# Refining a minibinder against an Adhaeribacter nicotinamide-nucleotide amidase

On the nicotinamide-nucleotide amidase from Adhaeribacter, the surface covered by this 69-residue minibinder spans helices, neighbouring strands and adjoining loops. It offers a mixture of hydrophobic, polar and charged side chains.

Target sequence: MNATDLTRIVTKLRDKKLTIAFAESVTGGMLISEFVKAKGASDVLLGSIVTYAEEVKQKVLGVKKQTLKLYTAESQQVTNEMVLGLYKLLNAEMCVAVTGLSGQGASETSEKPVGTVFFSIYCKSRVEEFRQEFAQENGDIRKQAAEFIFEKIETTIDRHFERE

Starting binder sequence: MFIVEDDDGEVLLELESEDDFIEFIKKNPVLYEFFLEFMDEDDTIEDFVDFLLRFYPSEFREKIRKYLR

Structure prediction before any mutation:
């Protein structure tokens, strides 16, 4: 997603008086790095919290140790807990969390192959969940994840605030 | 009777009592940990159900599916 597309998202957030924040793991800060390319990003962006290690997810975002043990860090359940912790910490109107498997072979399974990414968007007191399996053949998994979630952020803004 | 519904009014779980729901939660360690942190004197069980459906839907729905199996 290019700077013009991201600027459209920023304009929508600003027009609706929404702030946005990120909780990143697999993307390593790429979501905020791409988002700041948009004109006017500073009007809506609170920040990003990169919780790469499981201990950091627990200490900073309050992810439950039991959830990490039962489901691993790369799961919808942990991603939801990251977005809940992000919301509790920053109170952004839109909070976005992401985990996934970008290219290390140690944790993939047949049910979670490399390229599996989980997303959570908190907005309007509700979490929306997404799961995608991106193909390594199509380029960097993290870049594909960023493009996907920015599109979903825009759709979420349109859906929630068109109905209000 | 205690009924858990989604936003569309679909019944996800139907139990004979609120106490039966609490027992269901107690058997699910992650949900019970949230229950202990969430509940105080001002919160209701219905408030907790709403919290789970809004903030933790995959885990809650998965445990409901396992219970009904």
């Amino acid at each position: 997603m290019n700077a013009t597309d991201l600027t459209r998202i920023v304009t929508k957030l600003r027009d609706k008086k929404l702030t946005i924040a990120f909780a990143e793991s697999v993307t390593g800060g790429m979501l905020i790095s791409e988002f700041v390319k948009a004109k006017g990003a500073s009007d809506v962006l609170l920040g990003s919290i990169v919780t790469y290690a499981e201990e950091v997810k627990q200490k900073v975002l309050g992810v439950k140790k039991q959830t990490l043990k039962l489901y691993t860090a790369e799961s919808q359940q942990v991603t939801n807990e990251m977005v809940l912790g992000l919301y509790k910490l920053l109170n952004a109107e839109m909070c976005v969390a992401v985990t996934g498997l970008s290219g290390q072979g140690a944790s993939e399974t047949s049910e979670k192959p490399v390229g599996t990414v989980f997303f959570s968007i908190y907005c309007k007191s509700r979490v929306e969940e997404f799961r995608q399996e991106f193909a390594q053949e199509n380029g960097d998994i993290r870049k594909q994840a960023a493009e996907f979630i920015f599109e979903k952020i825009e759709t979420t803004i349109d859906r929630h605030f068109e109905r209000e | 009777m205690f009924i858990v519904e989604d936003d569309d009014g679909e019944v996800l779980l139907e139990l004979e009592s609120e106490d039966d729901f609490i027992e269901f939660i107690k058997k699910n360690p992650v949900l019970y940990e949230f229950f202990l942190e969430f509940m105080d004197e001002d919160d209701t069980i219905e408030d907790f159900v709403d919290f789970l459906l809004r903030f933790y839907p995959s885990e809650f729905r998965e445990k409901i599916r396992k219970y009904l199996r």

In the binder's second helix, Val30 rests against target Gln66, while Glu33, Phe34 and Glu37 gather around target Lys64. From the third helix, Arg54 meets the target backbone at Ser125 and Val127, and Phe55 lies against target Leu84, Tyr122 and Ser125. From the fourth, Pro57 and Ser58 meet target Glu129, and Glu59 hydrogen-bonds to target Tyr71.

All structures and binding effects described here are computed, not measured. Each trial mutates the current lead, the best design so far, which is initially the starting sequence.

## 1. p.Pro57Tyr

In the p.Pro57Tyr variant, predicted recognition of the target is far poorer. Binder Pro57 sits at the start of the fourth helix, against target Glu129, and with tyrosine there the binder cannot be placed reliably. Proline restricts the backbone and often suits the first turn of a helix, so the mutation may remove a useful local shape.

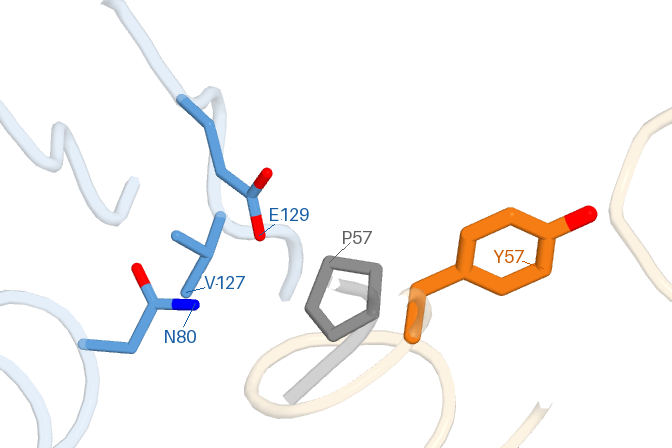
Close-up of p.Pro57Tyr, with the old side chain in gray, the new one in orange, and target Asn80, Val127 and Glu129 in blue. Dashes in these pictures mark polar contacts in a single prediction; the description keeps to bonds found in a majority of the models.

## 2. p.Phe2Ile/p.Lys27Arg

With p.Phe2Ile/p.Lys27Arg, modelled binding deteriorates sharply relative to the current lead. Neither Phe2, in the binder's first strand, nor Lys27, in its first helix, has a consistent target contact, yet the variant has no dependable docking arrangement. The contacts do not explain this result.

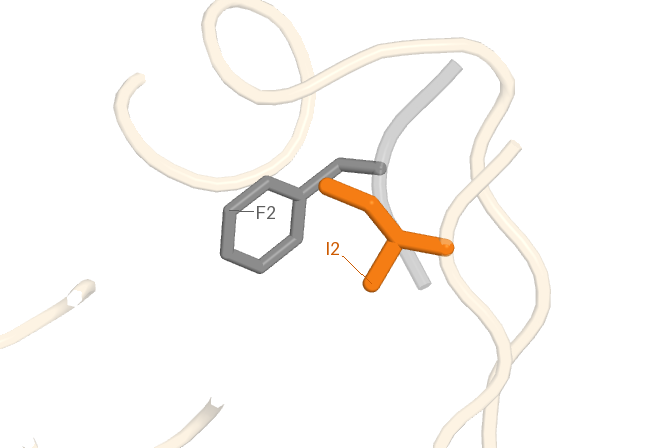
Close-up of p.Phe2Ile, overlaid on the earlier design's pose, with no target residue near enough to draw.

## 3. p.Pro29Ser/p.Pro57Asn

Per the model, p.Pro29Ser/p.Pro57Asn probably impairs recognition severely. Pro29, in the binder's second helix, only grazes target Gln66, whereas Pro57 rests against target Glu129. Without them, the binder's placement becomes uncertain. Both mutations could loosen the backbone, but this trial cannot separate their effects.

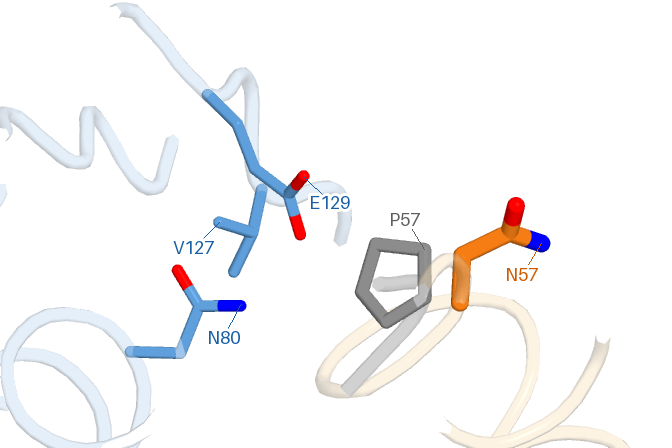
Close-up of p.Pro57Asn with target Asn80, Val127 and Glu129.

## 4. p.Glu33Asp/p.Phe34Leu

The pair p.Glu33Asp/p.Phe34Leu appears to have little effect on predicted binding. In the current lead, both second-helix residues lie against target Lys64, and Phe34 also meets target Glu81. The smaller Asp33 and Leu34 only brush Lys64, with Asp33 also skimming target Gln66. Close packing here seems dispensable in this design, but the pair brings no gain and is not kept.

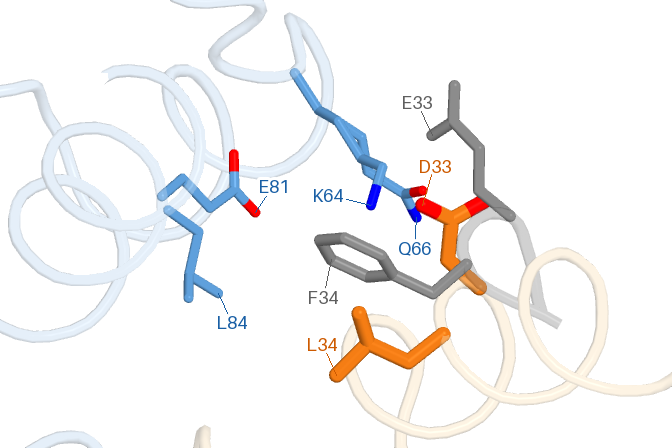
Close-up of p.Glu33Asp/p.Phe34Leu with target Lys64, Gln66, Glu81 and Leu84.

## 5. p.Arg54Gln

In the p.Arg54Gln variant, computed recognition is much poorer. Arg54, in the binder's third helix, hydrogen-bonds to the backbone of target Ser125, and its own backbone bonds to that of target Val127. Glutamine could in principle keep the main-chain bond, yet no convincing complex emerges. This suggests that arginine's reach or positive charge matters.

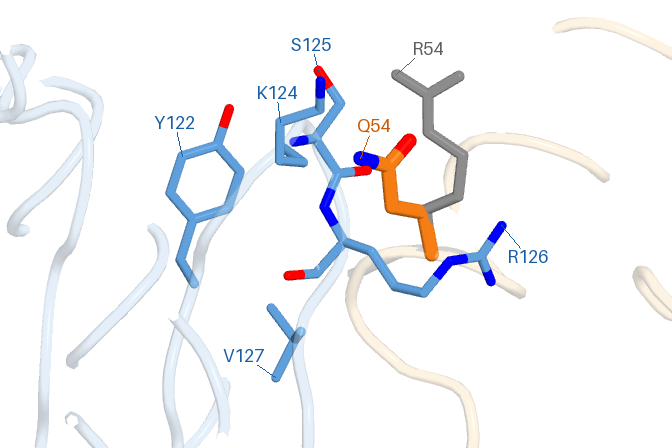
Close-up of p.Arg54Gln, overlaid on the earlier design's pose, with target Tyr122, Lys124, Ser125, Arg126 and Val127.

## 6. p.Glu37Trp

With p.Glu37Trp, predicted binding falls far below that of the current lead. Glu37, in the binder's second helix, forms a salt bridge with target Lys64. Tryptophan is bulky and uncharged, and the variant has no reliable position on the target. Loss of the charge pair, crowding by the ring, or both could be responsible.

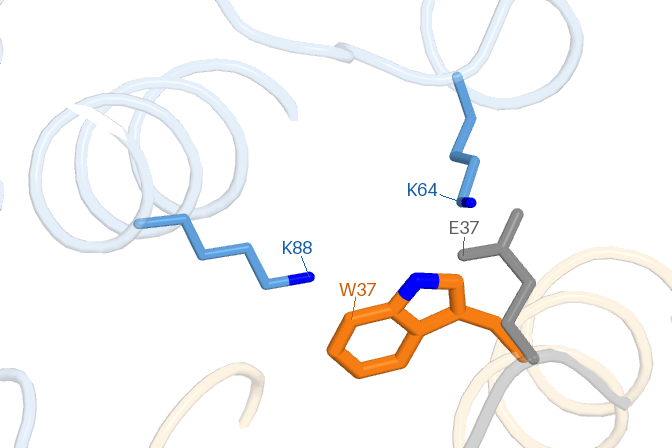
Close-up of p.Glu37Trp, overlaid on the earlier design's pose, with target Lys64 and Lys88.

## 7. p.Pro57Asn

Per the model, p.Pro57Asn alone probably impairs recognition greatly. Where proline lies against target Glu129, asparagine leaves the binding arrangement unresolved. This mutation is therefore enough to produce a loss like that of trial 3. Because asparagine is fairly small, the missing proline is a likelier explanation than excess bulk.

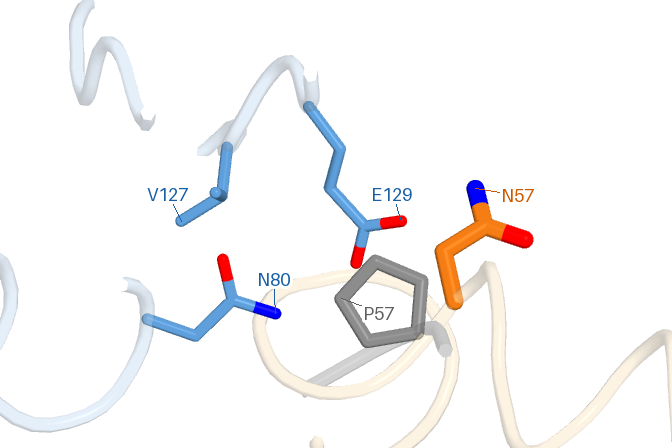
Close-up of p.Pro57Asn beside target Asn80, Val127 and Glu129.

## 8. p.Lys63Glu

The mutation p.Lys63Glu appears to leave modelled binding about the same. Lys63, in the binder's fourth helix, has only a glancing contact with target Tyr71, and Glu63 has no lasting contact at all. Elsewhere, binder Val30 gains packing against target Thr67. Charge reversal seems tolerated at this peripheral site, but the starting design remains the current lead.

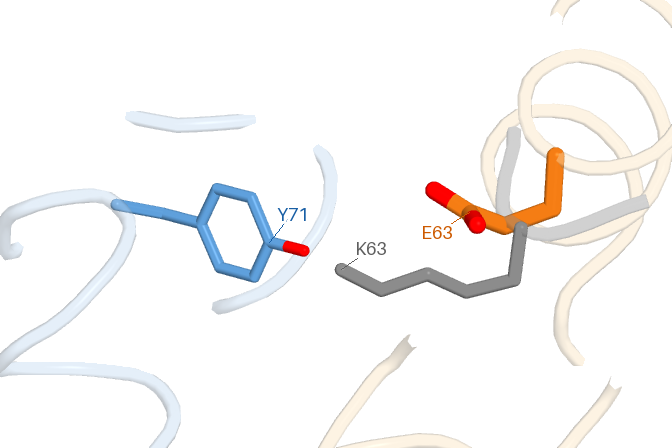
Close-up of p.Lys63Glu with target Tyr71.

## 9. p.Asp7Asn/p.Pro57Glu

In the p.Asp7Asn/p.Pro57Glu variant, predicted recognition is poorer. Asp7, in a binder loop, loses the charge behind its salt bridge with target Arg126, while the proline beside target Glu129 becomes a potentially repelling acid. Either change could hurt, and the complex is too uncertain to show what the new residues do.

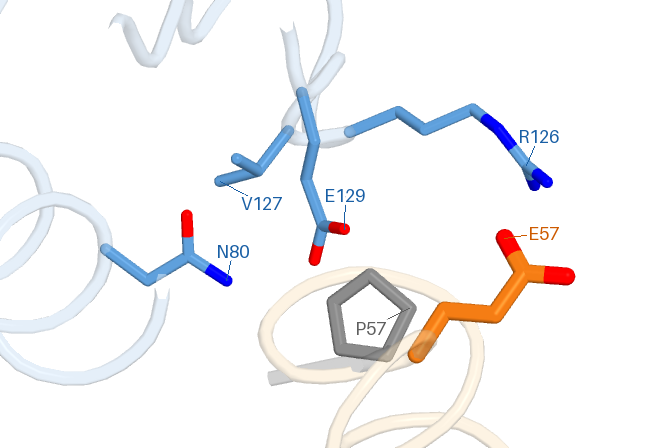
Close-up of p.Pro57Glu with target Asn80, Arg126, Val127 and Glu129.

## 10. p.Asp19Glu/p.Tyr56Phe

With p.Asp19Glu/p.Tyr56Phe, computed binding improves greatly over the current lead. Position 19, in the binder's first helix, has no persistent target contact before or after. In the loop between the third and fourth helices, Tyr56 only skims target Asn80 and Glu81, whereas Phe56 settles against both and against target Leu84.

Nearby contacts shift too. Binder Val30, Phe34 and Phe55 gain packing with target Thr67, Leu84 and Val127, respectively. Binder Phe55 and Glu59 lose packing with target Ser125 and Tyr71, respectively, and the backbone of binder Ser58 loses its hydrogen bond to target Glu129.

Removing the hydroxyl plausibly lets the ring sit closer to the hydrophobic leucine, although neither mutation is tested alone. Both are carried forward in the new lead.

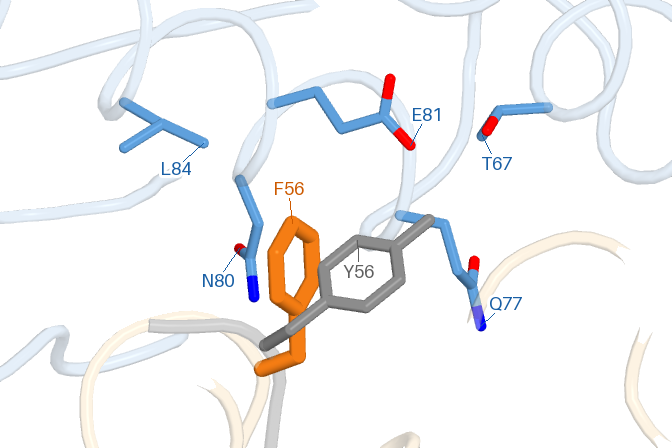
Close-up of p.Tyr56Phe with target Thr67, Gln77, Asn80, Glu81 and Leu84.

## 11. p.Phe55Asn

Per the model, p.Phe55Asn probably weakens recognition drastically. The ring of Phe55, in the binder's third helix, lies against target Leu84, Tyr122 and Val127, while its backbone hydrogen-bonds to target Asn80. With asparagine, no trustworthy placement is found. A small polar side chain presumably cannot cover this hydrophobic patch.

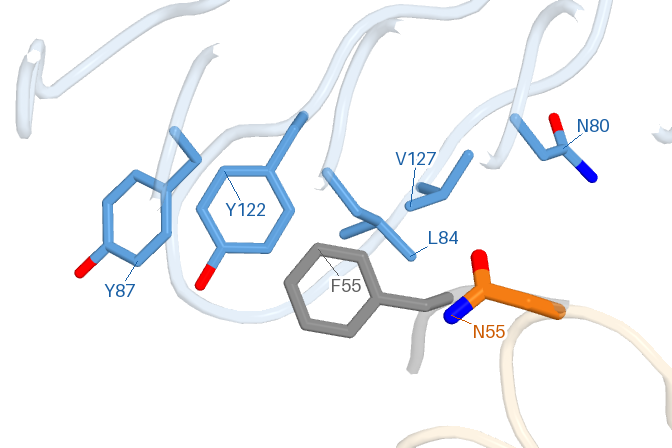
Close-up of p.Phe55Asn with target Asn80, Leu84, Tyr87, Tyr122 and Val127.

## 12. p.Lys63Glu

Made on the current lead, p.Lys63Glu appears to improve predicted binding. As before, the binder gives up a faint contact with target Tyr71 and the glutamate finds no regular partner, so the contacts do not account for the gain. The mutation is kept. Comparison with trial 8 shows that a change that is neutral in one sequence can help in another.

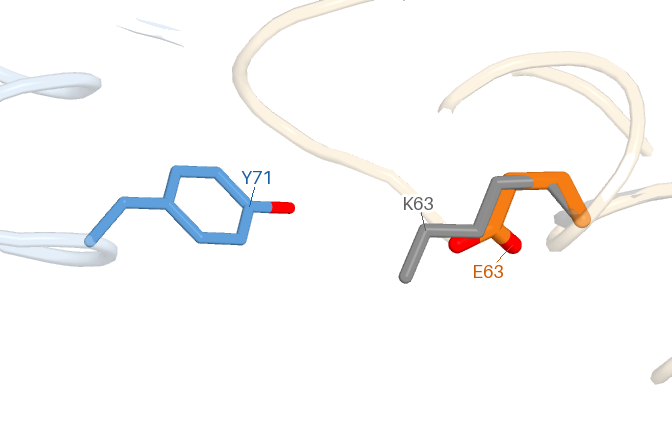
Close-up of p.Lys63Glu beside target Tyr71.

## 13. p.Glu59Tyr

In the p.Glu59Tyr variant, modelled recognition is intact but no better. Glu59, in the binder's fourth helix, hydrogen-bonds to target Tyr71 and leans on target Gln77. Tyrosine preserves both interactions and adds packing against Tyr71. A negative charge thus seems unnecessary here, and extra contact need not bring a gain. The current lead keeps Glu59.

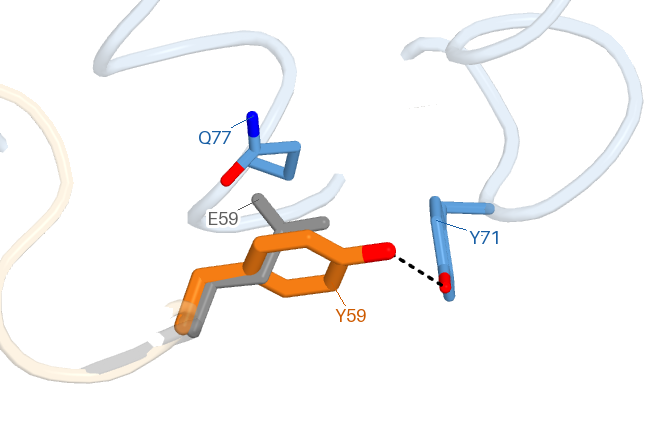
Close-up of p.Glu59Tyr with target Tyr71 and Gln77.

## 14. p.Phe56Ile

With p.Phe56Ile, predicted binding deteriorates steeply relative to the current lead. The binder's loop phenylalanine lies against target Asn80, Glu81 and Leu84, but the isoleucine variant cannot be docked with confidence. Hydrophobicity alone seems insufficient, perhaps because a short, branched side chain cannot reproduce the ring's reach and flat face.

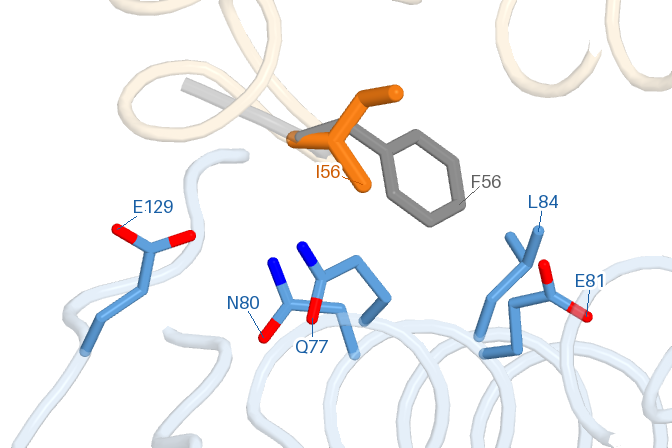
Close-up of p.Phe56Ile, overlaid on the earlier design's pose, with target Gln77, Asn80, Glu81, Leu84 and Glu129.

## 15. p.Pro57Gly

Per the model, p.Pro57Gly probably impairs recognition severely. Glycine removes the ring that meets target Glu129 and frees the backbone, and the binder's position becomes uncertain. Together with the tyrosine, asparagine and glutamate variants, this suggests that the start of the fourth helix depends on proline's compact, rigid shape.

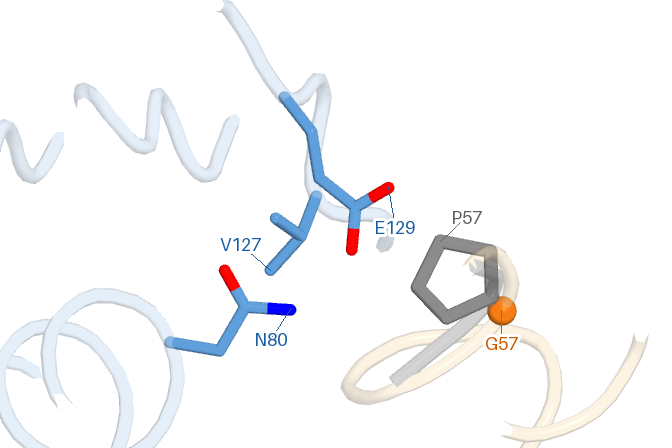
Close-up of p.Pro57Gly, overlaid on the earlier design's pose, with target Asn80, Val127 and Glu129.

## 16. p.Phe56Leu

The mutation p.Phe56Leu appears to impair computed binding greatly. Leucine keeps contact with target Glu81 but loses Asn80 and Leu84. Neighbouring binder Phe55 also loses its backbone hydrogen bond to target Asn80 and its packing with target Val127. New contacts from binder Phe55 to target Tyr87 and from binder Ser58 to target Gln76 do not compensate. The ring at position 56 may both fill its own site and help position its neighbour.

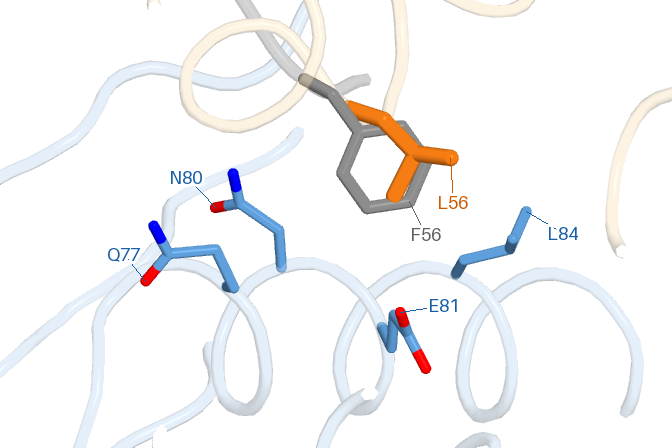
Close-up of p.Phe56Leu with target Gln77, Asn80, Glu81 and Leu84.

## 17. p.Phe55Trp

In the p.Phe55Trp variant, predicted recognition is better. Binder Trp55 retains the backbone hydrogen bond to target Asn80 and the packing with target Leu84, Tyr122 and Val127, and it also reaches target Val83 and Tyr87. The larger indole ring seems to cover more of the hydrophobic patch between the target's helix and strands. This variant becomes the current lead.

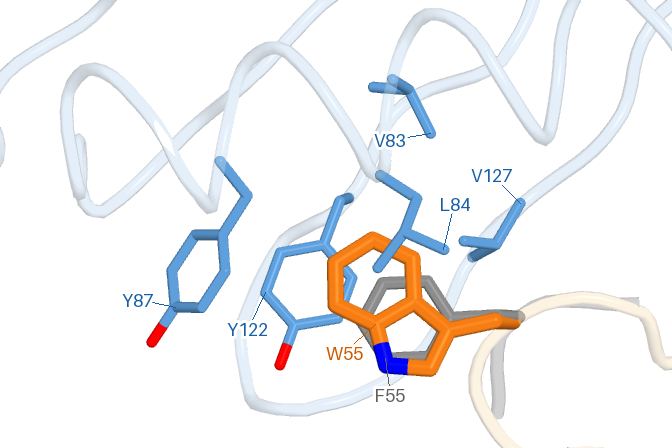
Close-up of p.Phe55Trp with target Val83, Leu84, Tyr87, Tyr122 and Val127.

## 18. p.Pro29Tyr/p.Phe34Tyr

With p.Pro29Tyr/p.Phe34Tyr, modelled binding deteriorates relative to the current lead. In the binder's second helix, Tyr29 loses proline's light contacts with target Gln66 and Leu70. Tyr34 still lies against target Lys64, Glu81 and Leu84 and adds a hydrogen bond to Glu81, while binder Arg54 gains packing with target Tyr122. These contacts do not readily explain the decline. Losing the proline or partly burying a hydroxyl could carry a cost, but neither is isolated, and the pair is dropped.

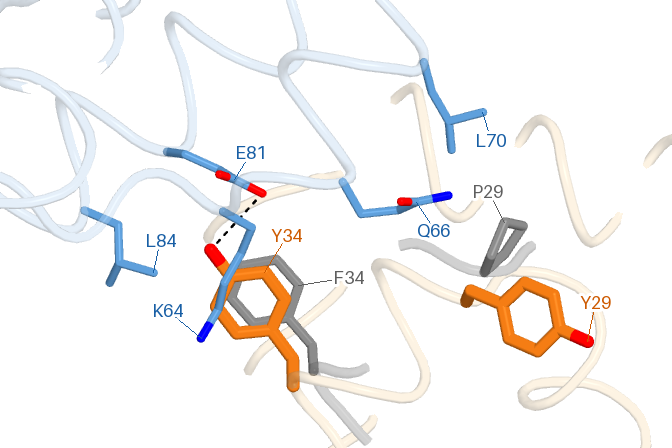
Close-up of p.Pro29Tyr/p.Phe34Tyr with target Lys64, Gln66, Leu70, Glu81 and Leu84.

## The resulting design and what the target favors

The best design is the variant from trial 17, carrying p.Asp19Glu/p.Phe55Trp/p.Tyr56Phe/p.Lys63Glu. It is predicted to bind far better than the starting design, with a confidently modelled interface.

Final binder sequence: MFIVEDDDGEVLLELESEEDFIEFIKKNPVLYEFFLEFMDEDDTIEDFVDFLLRWFPSEFREEIRKYLR

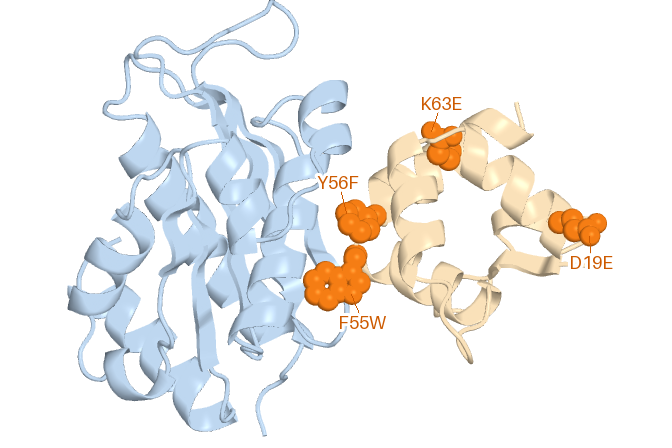
The whole final complex, with the target in pale blue, the binder in pale orange and the side chains that differ from the start as orange spheres.

The predictions favor an interface centred on binder positions 54 to 57. They prefer arginine at 54 beside target Ser125 and Val127, and a large aromatic at 55, with tryptophan the best tried, against target Val83, Leu84, Tyr87, Tyr122 and Val127. Phenylalanine suits position 56 against target Asn80, Glu81 and Leu84, and proline suits position 57 beside target Glu129.

Around this core, they favor keeping binder Glu37 paired with target Lys64 and, in the improved sequence, glutamate at 63. Position 59 accepts either glutamate or tyrosine as a hydrogen-bond partner for target Tyr71, and positions 33 and 34 tolerate a smaller pair in the starting design.

The predictions argue against a small polar residue at 55, an aliphatic residue at 56, glutamine at 54, tryptophan at 37 and every tested replacement of Pro57.